Reshaping a nanobody against a Xanthomonas lytic transglycosylase domain

The starting design is a nanobody that lies against a lytic transglycosylase domain-containing protein from Xanthomonas, using both its loops and its framework. Every structure and outcome here is computed, and none is measured.

Target sequence: MLLEFMDLAQQCAPTVAPQTMAALVQVESGFNPYAVGVVDGRLARQPVNLEEAVATAQQLEAGGWNFSLGIAQVNRHNLPKYKLTYAQAFDACANLRVGRD

Starting nanobody: QVQLQESGGGLVQAGGSLRLSCAASGHTFSIYNVGWFRQAPGKEREFVGAINWSDGSTSYADSVKDRFTISRDNAKNTVYLEMNNLKPEDTAVYYCAALFAERSRGSSEILLIYWGQGTQVTVSS

Modelled complex:
């Protein structure tokens, strides 16, 4: 599992040492690709799959919340800059690529 | 315990109209918004639209924009989805979901999302 993450990190965010990325991801999401972090709040329960994660993000947006998505906790306001949908933002590779910013 | 119950689904011919209701019951918190989602056979659940509880503003998926309207009745804790000019591709189970807040100590809100059981809409050609 950690070795699989190291390979993913090397492929998707090669400008950051895989060990550094692993430490960041552990702190940000605990390696949960469906994690949703809410600014000034928290979810009582985290999504457990992609469909639930996307629906959660859409509900939070409609409610006027600011939140971060995925394994590296990319902020929702950065998604248009990288032309990512919510579904794409929860993809671990895309998330890691963007999340180094 | 909060429950959401959808109603108003059924069979309708293409071009027709239906109004769905989503009624909240049980111990309720402050509602932030209510969203409508749908799931067609063999497809992923997709966003249809939502209404913000504080200002009544609405948002819609492009596929239903200008055909569907979301409204609310605060006194009844009920949200409506008015569906007009229905097409066979609107056939799905329709779910409502509500975002609630529970007051917590400090500056943080604890957010809960509750889902209804769904109501079937079938649009025949």
């Amino acid at each position: 599992m950690l070795l699989e993450f190291m390979d993913l990190a090397q492929q998707c965010a090669p400008t950051v040492a895989p060990q550094t990325m692993a430490a960041l991801v552990q702190v940000e999401s605990g390696f949960n690709p469906y994690a949703v972090g809410v600014v000034d709040g928290r979810l009582a329960r985290q999504p457990v799959n992609l469909e639930e994660a996307v629906a959660t993000a859409q509900q939070l947006e409609a409610g006027g919340w600011n939140f971060s998505l995925g394994i590296a906790q990319v902020n929702r306001h950065n998604l248009p800059k990288y032309k990512l949908t919510y579904a794409q933002a929860f993809d671990a590779c895309a998330n890691l690529r963007v999340g180094r910013d | 315990q909060v429950q959401l119950q959808e109603s108003g689904g059924g069979l309708v011919q293409a071009g027709g109209s239906l109004r769905l209701s989503c009624a909240a019951s049980g111990h309720t918190f402050s509602i932030y918004n209510v969203g409508w989602f749908r799931q067609a056979p063999g497809k992923e659940r997709e966003f249809v639209g939502a209404i913000n509880w504080s200002d009544g503003s609405t948002s819609y998926a492009d596929s239903v924009k200008d055909r569907f309207t979301i409204s609310r009745d605060n006194a009844k804790n009920t949200v409506y989805l008015e569906m007009n000019n229905l097409k066979p591709e609107d056939t799905a189970v329709y779910y409502c979901a509500a975002l609630f807040a529970e007051r917590s100590r400090g500056s943080s809100e604890i957010l809960l999302i509750y889902w209804g059981q769904g109501t079937q809409v079938t649009v025949s050609s």

Numbering runs sequentially along each chain, without an antibody scheme. The nanobody's CDR3 loop pairs backbone to backbone, through Glu109 and Leu111, with the target's Asp40, Arg42 and Ala44. Its framework residues Phe37, Phe47 and Trp115 rest on the target helix bearing Ala55, Gln58 and Gln59, while CDR1 reaches the end of that helix and the target's Trp65. Each round makes swaps in the nanobody and compares the result with the working design, the best so far.

Does binding get better or worse with leucine 111 to phenylalanine? Prediction: worse, most likely. This CDR3 leucine nestles among the target's Val38, Leu43 and Trp65. With phenylalanine there is no reliable model of the complex, so crowding by the ring is only a guess.

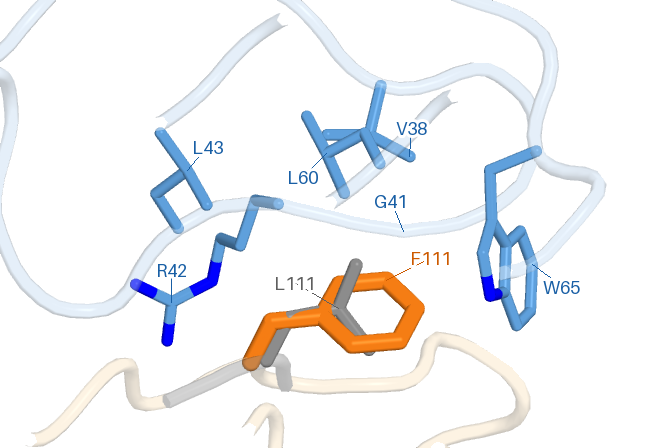
Leucine 111 to phenylalanine near target Val38, Leu43 and Trp65, with the old side chain gray, the new one orange and the target's residues blue. Throughout, dashed lines are the polar contacts of just the one model drawn; a bond that most other predictions lack is treated as absent in the text.

Does asparagine 52 to arginine, together with leucine 112 to aspartate, raise, lower or preserve binding? Prediction: it raises it. In CDR2, Asn52 only grazes the target's Ala62 and Gly63, whereas the longer arginine hydrogen-bonds to the Ala62 backbone. In CDR3, Asp112 rests on target Ala44 as leucine did. Neither swap can take sole credit, and both enter the working design.

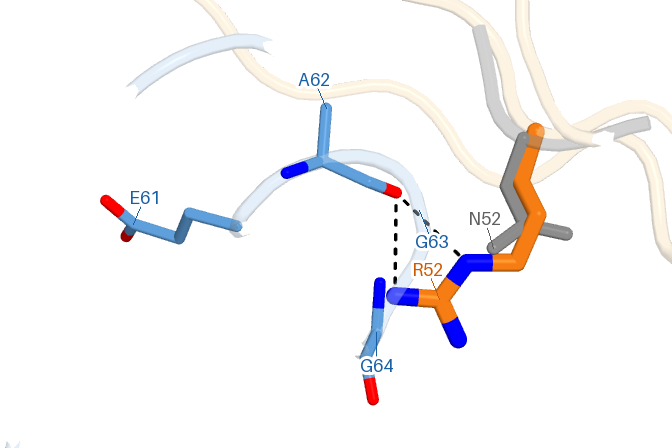
Asparagine 52 to arginine near target Ala62 and Gly63.

Can asparagine 33 to aspartate out-bind the working design? Prediction: no, it falls short. In CDR1, the Asn33 side chain hydrogen-bonds to the backbone of target Gln59 and touches Ala62 and Gly63. Aspartate keeps only a bond made through its own backbone, probably because a carboxylate has no hydrogen to offer a carbonyl.

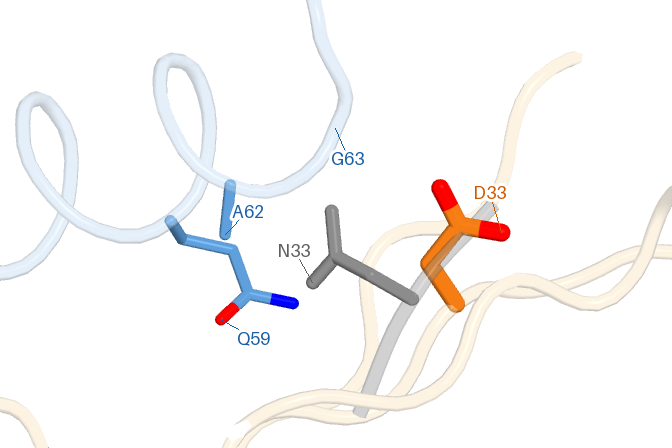
Asparagine 33 to aspartate near target Gln59, Ala62 and Gly63.

Would arginine 52 back to asparagine, with leucine 99 to methionine, be preferred for engaging the target? Prediction: no, the working design binds better. Position 52 gives up its bond to target Ala62, while Met99 in CDR3 keeps leucine's contact with target Leu60 and adds Gln59. The lost bond is a plausible cause, but methionine may share the blame.

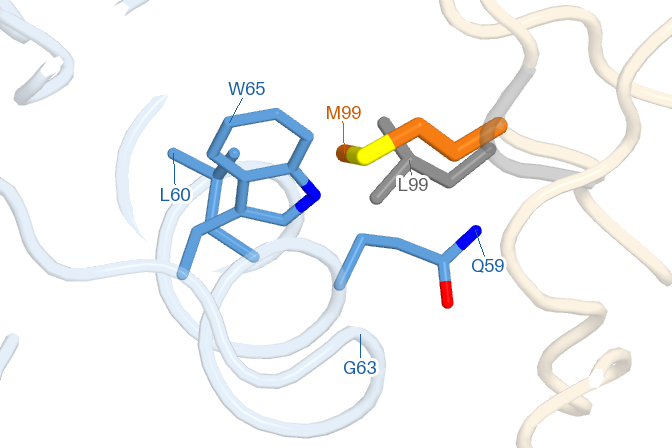
Leucine 99 to methionine near target Gln59 and Leu60.

What does glycine 35 to histidine do to the strength of the complex? Prediction: it weakens it greatly. This CDR1 glycine scarcely meets target Gln59. Histidine presses against that residue and hydrogen-bonds to it, but the nanobody's Asn33, Phe37 and Arg45 all lose contacts. The ring seems to push its neighbors away.

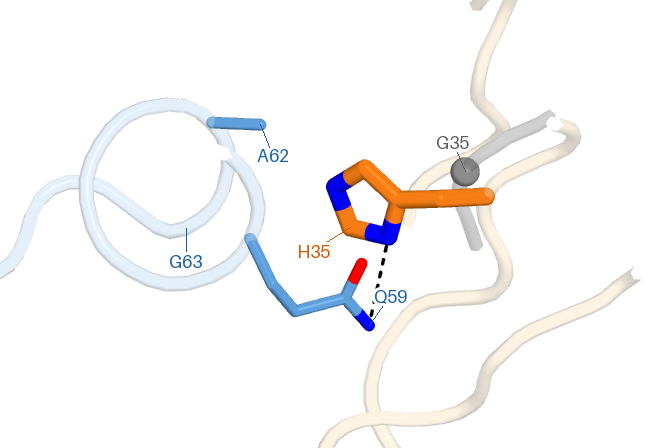
Glycine 35 to histidine near target Gln59.

Suppose leucine 99 goes to phenylalanine and serine 107 to threonine. Does binding drop? Prediction: yes, steeply. Phe99 reaches beyond target Leu60 to Leu43 and Gln59, while CDR3 position 107 stays at the fringe of target Asp40. The nanobody's Asn33 and Ile113 lose their hold on target Ala62 and Thr56, respectively. Excess bulk at 99 is a reasonable suspect, though it is not tested alone.

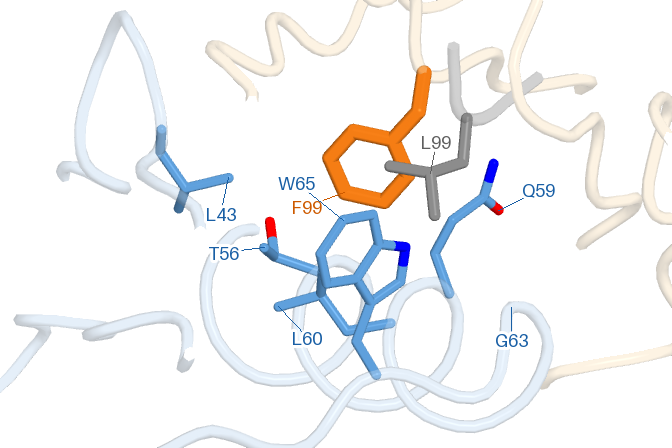
Leucine 99 to phenylalanine near target Leu43, Gln59 and Leu60.

Is binding better or worse with isoleucine 113 to valine? Prediction: most likely worse. Both side chains at this CDR3 position lie against the target's Thr56 and Gln59, but the smaller valine may fill the space less well. The nanobody's Asn33 also slips off target Gly63.

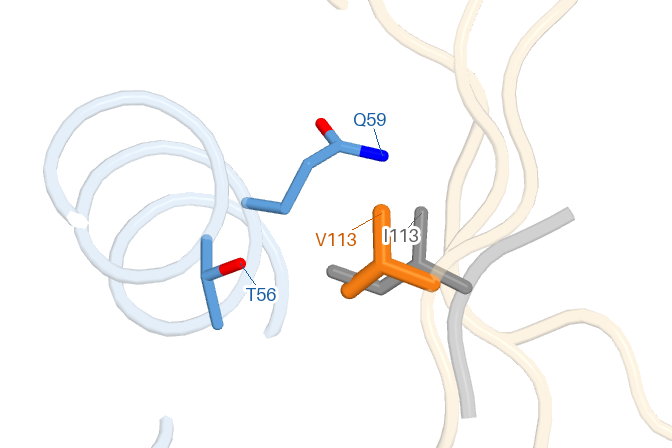
Isoleucine 113 to valine near target Thr56 and Gln59.

Will glutamate 109 to tyrosine raise, lower or preserve binding? Prediction: it raises it. Both residues pair with the backbone of target Asp40 and Arg42 and lean on Trp65, while nearby contacts are both gained and lost. An aromatic ring may suit tryptophan better, and the swap also removes a negative charge near target Asp40. Tyr109 joins the working design.

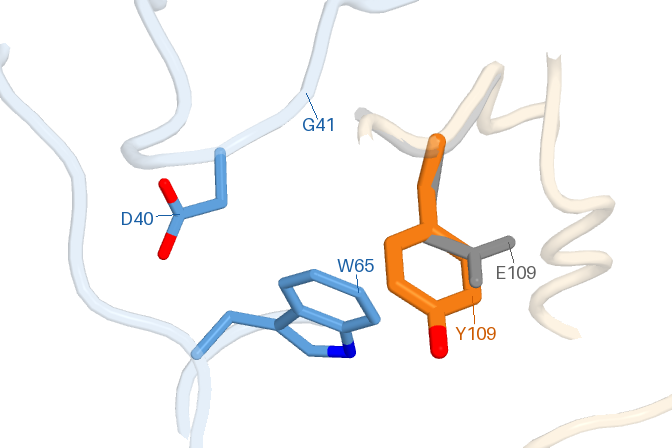
Glutamate 109 to tyrosine near target Asp40 and Trp65.

Can leucine 111 to tyrosine out-bind the working design? Prediction: no, it falls far short. Leucine now sits against the target's Val38, Gly41 and Trp65, and tyrosine yields no dependable placement of the nanobody. A large ring with a polar tip may fit poorly in this mostly nonpolar niche.

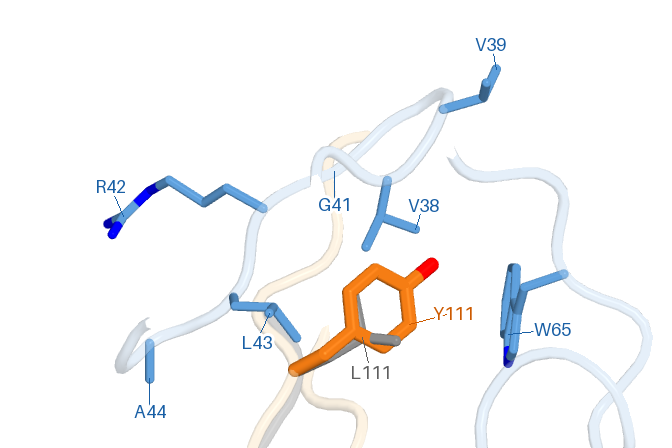
Leucine 111 to tyrosine near target Val38, Gly41 and Trp65.

Would serine 107 to arginine be preferred over the working design? Prediction: no, neither binds better. Serine just brushes target Asp40, and arginine finds no lasting partner despite its opposite charge. The nanobody's Ile113 loses a backbone bond to target Arg45 without evident cost. Ser107 stays.

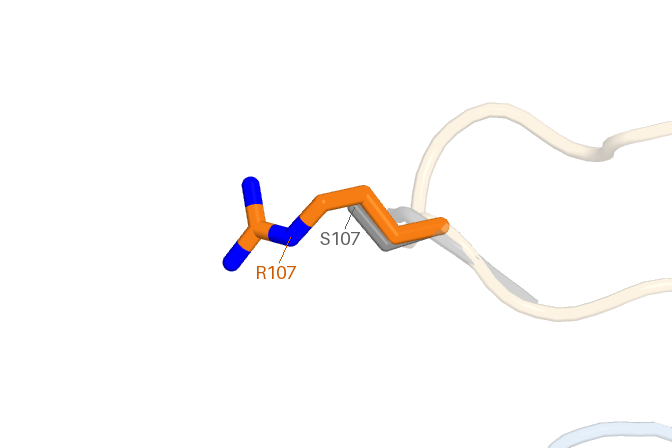
Serine 107 to arginine, with no target residue close enough to be drawn.

What does isoleucine 113 to leucine do to the complex? Prediction: it strengthens it. Leucine still covers target Thr56 and Gln59, though the backbone bond to target Arg45 goes. The nanobody's Tyr32 and Asn33 gain hydrogen bonds to target Gly63 and Gln59, respectively, while Arg52 loses its bond to target Ala62. Branching farther from the backbone than isoleucine or valine, leucine may seat the helix better. It is carried forward.

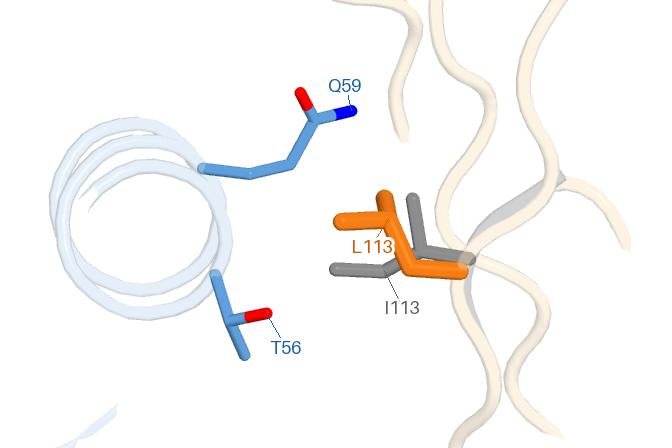
Isoleucine 113 to leucine near target Thr56 and Gln59.

Suppose leucine 111 to phenylalanine is made in this newer working design. Does binding drop? Prediction: yes, sharply. The ring keeps leucine's backbone pairing and its contacts with target Val38 and Trp65, and also reaches Leu60. Contacts along the helix rearrange, with the nanobody's Asn33 losing a bond to target Gln59. As with tyrosine, the ring may simply be too large.

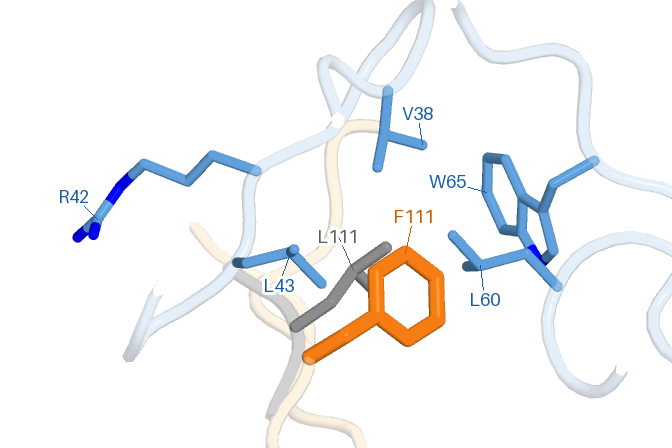
Leucine 111 to phenylalanine near target Val38, Leu60 and Trp65.

Does binding get better or worse with alanine 97 to asparagine plus aspartate 112 to methionine? Prediction: worse, most likely. In CDR3, Asn97 adds a side-chain bond to target Gln59 alongside alanine's backbone bond. Asp112 by now forms a salt bridge with target Arg45, which methionine cannot make, and methionine hardly reaches target Ala44. The nanobody's Tyr32 also leaves target Gly63. Either swap could be responsible.

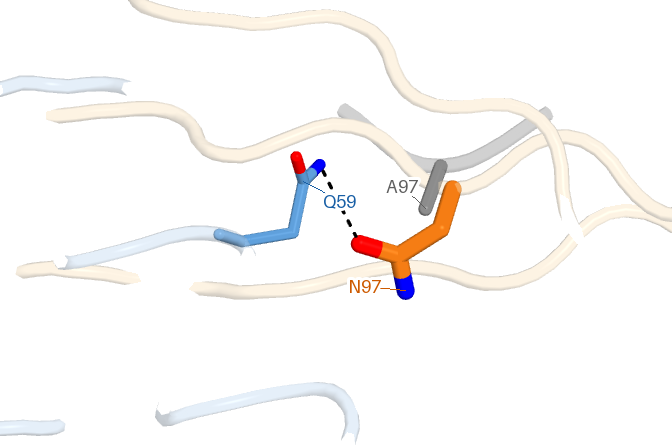
Alanine 97 to asparagine near target Gln59.

Does leucine 111 to glutamate raise, lower or preserve binding? Prediction: it lowers it greatly. No trustworthy arrangement of the complex emerges. Burying a charge where leucine meets target Val38 and Trp65 would probably be costly, so this site appears selective for chemistry as well as size.

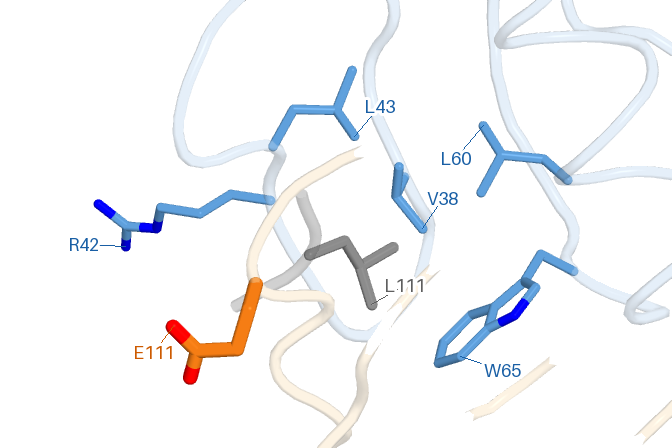
Leucine 111 to glutamate, laid onto the earlier design's pose, near target Val38 and Trp65.

Can tyrosine 32 to serine out-bind the working design? Prediction: no, it ties. This CDR1 tyrosine bonds to the backbone of target Gly63 and lies against Gly63 and Trp65. Serine instead hydrogen-bonds to Trp65, and the nanobody's Ala101 moves against that ring, perhaps compensating. Tyr32 is kept.

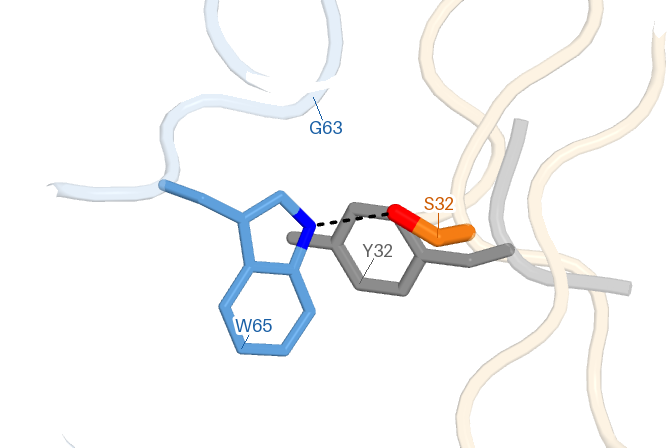
Tyrosine 32 to serine near target Gly63 and Trp65.

Would aspartate 112 to glutamate be preferred for engaging the target? Prediction: no, the two bind about equally. Glutamate keeps the contact with target Ala44 but shows no salt bridge to target Arg45, suggesting that this exact pairing is dispensable. Asp112 remains.

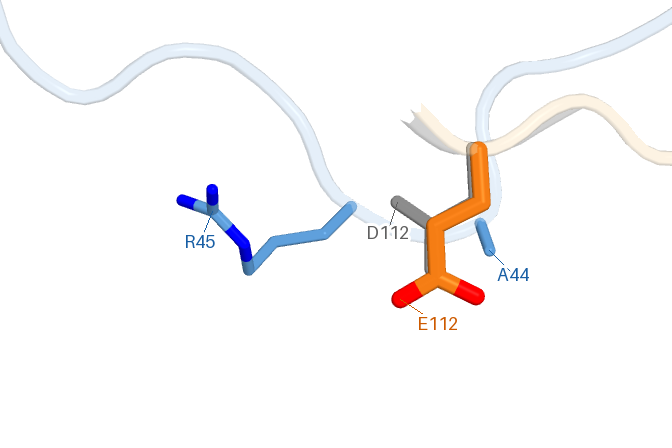
Aspartate 112 to glutamate near target Ala44 and Arg45.

What does asparagine 33 to tyrosine do to the strength of the complex? Prediction: it weakens it. Asn33 now hydrogen-bonds to both the backbone and the side chain of target Gln59. Tyrosine lies across Gln59, Ala62 and Gly63 without those bonds, and the nanobody's framework loses contacts with target Glu51 and Ala55. Broader packing seems a poor substitute for the amide.

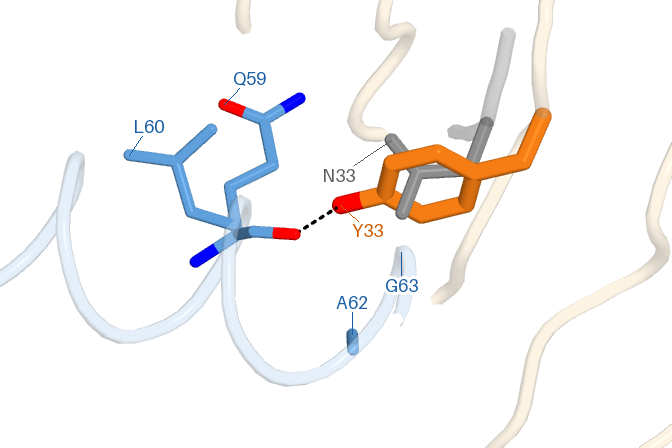
Asparagine 33 to tyrosine near target Gln59, Ala62 and Gly63.

Suppose asparagine 33 goes to arginine. Does binding drop? Prediction: yes, by a wide margin. Arginine bonds to the backbone of target Ala62 and touches Gly63, but abandons Gln59, and framework contacts with target Glu51 and Gln58 fall away. It can donate hydrogen bonds, yet is probably too long to place them where asparagine does.

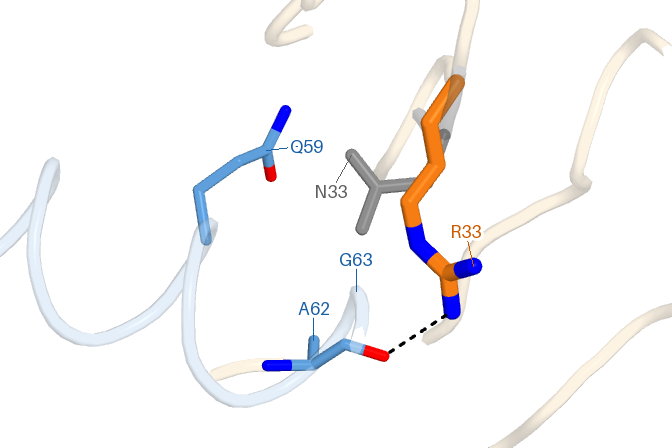
Asparagine 33 to arginine near target Gln59, Ala62 and Gly63.

The best design overall carries asparagine 52 to arginine, glutamate 109 to tyrosine, leucine 112 to aspartate and isoleucine 113 to leucine. It is predicted to bind far better than the start, and its interface is modelled with confidence.

Final nanobody: QVQLQESGGGLVQAGGSLRLSCAASGHTFSIYNVGWFRQAPGKEREFVGAIRWSDGSTSYADSVKDRFTISRDNAKNTVYLEMNNLKPEDTAVYYCAALFAERSRGSSYILDLYWGQGTQVTVSS

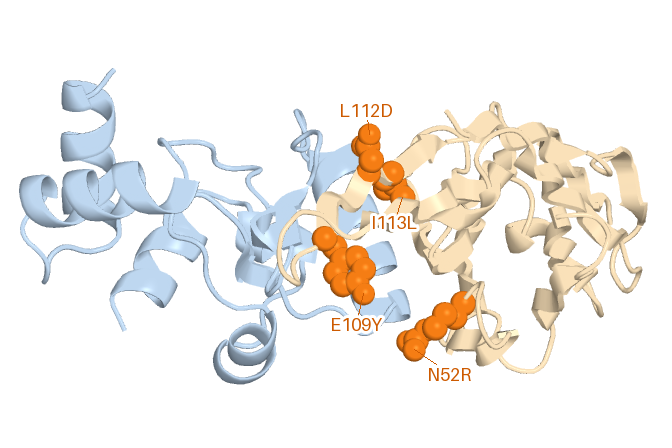
The whole final complex, with the target pale blue, the nanobody pale orange and the side chains that differ from the start as orange spheres.

What does this target want from a binder? The predictions favor a CDR3 backbone paired with target Asp40, Arg42 and Ala44, with tyrosine at 109 against target Trp65 and a compact, nonpolar leucine at 111 beside target Val38. Along the helix, they favor leucine at 113 over target Thr56 and Gln59, a short amide at 33 bonding to Gln59, and an open space left by glycine at 35. The nanobody's untouched Phe37, Phe47 and Trp115 supply further packing there.

Arginine at 52, which ends up bonded to the backbone of target Gly63, and aspartate at 112, near target Arg45, are favored as a pair, and glutamate serves about as well at 112. Positions 32 and 107 appear to allow some freedom. The predictions argue against rings or a negative charge at 111, valine at 113, bulk at 35 and possibly 99, and an acidic or large residue at 33. Above all, they discourage gaining a local contact at the expense of the surrounding fit.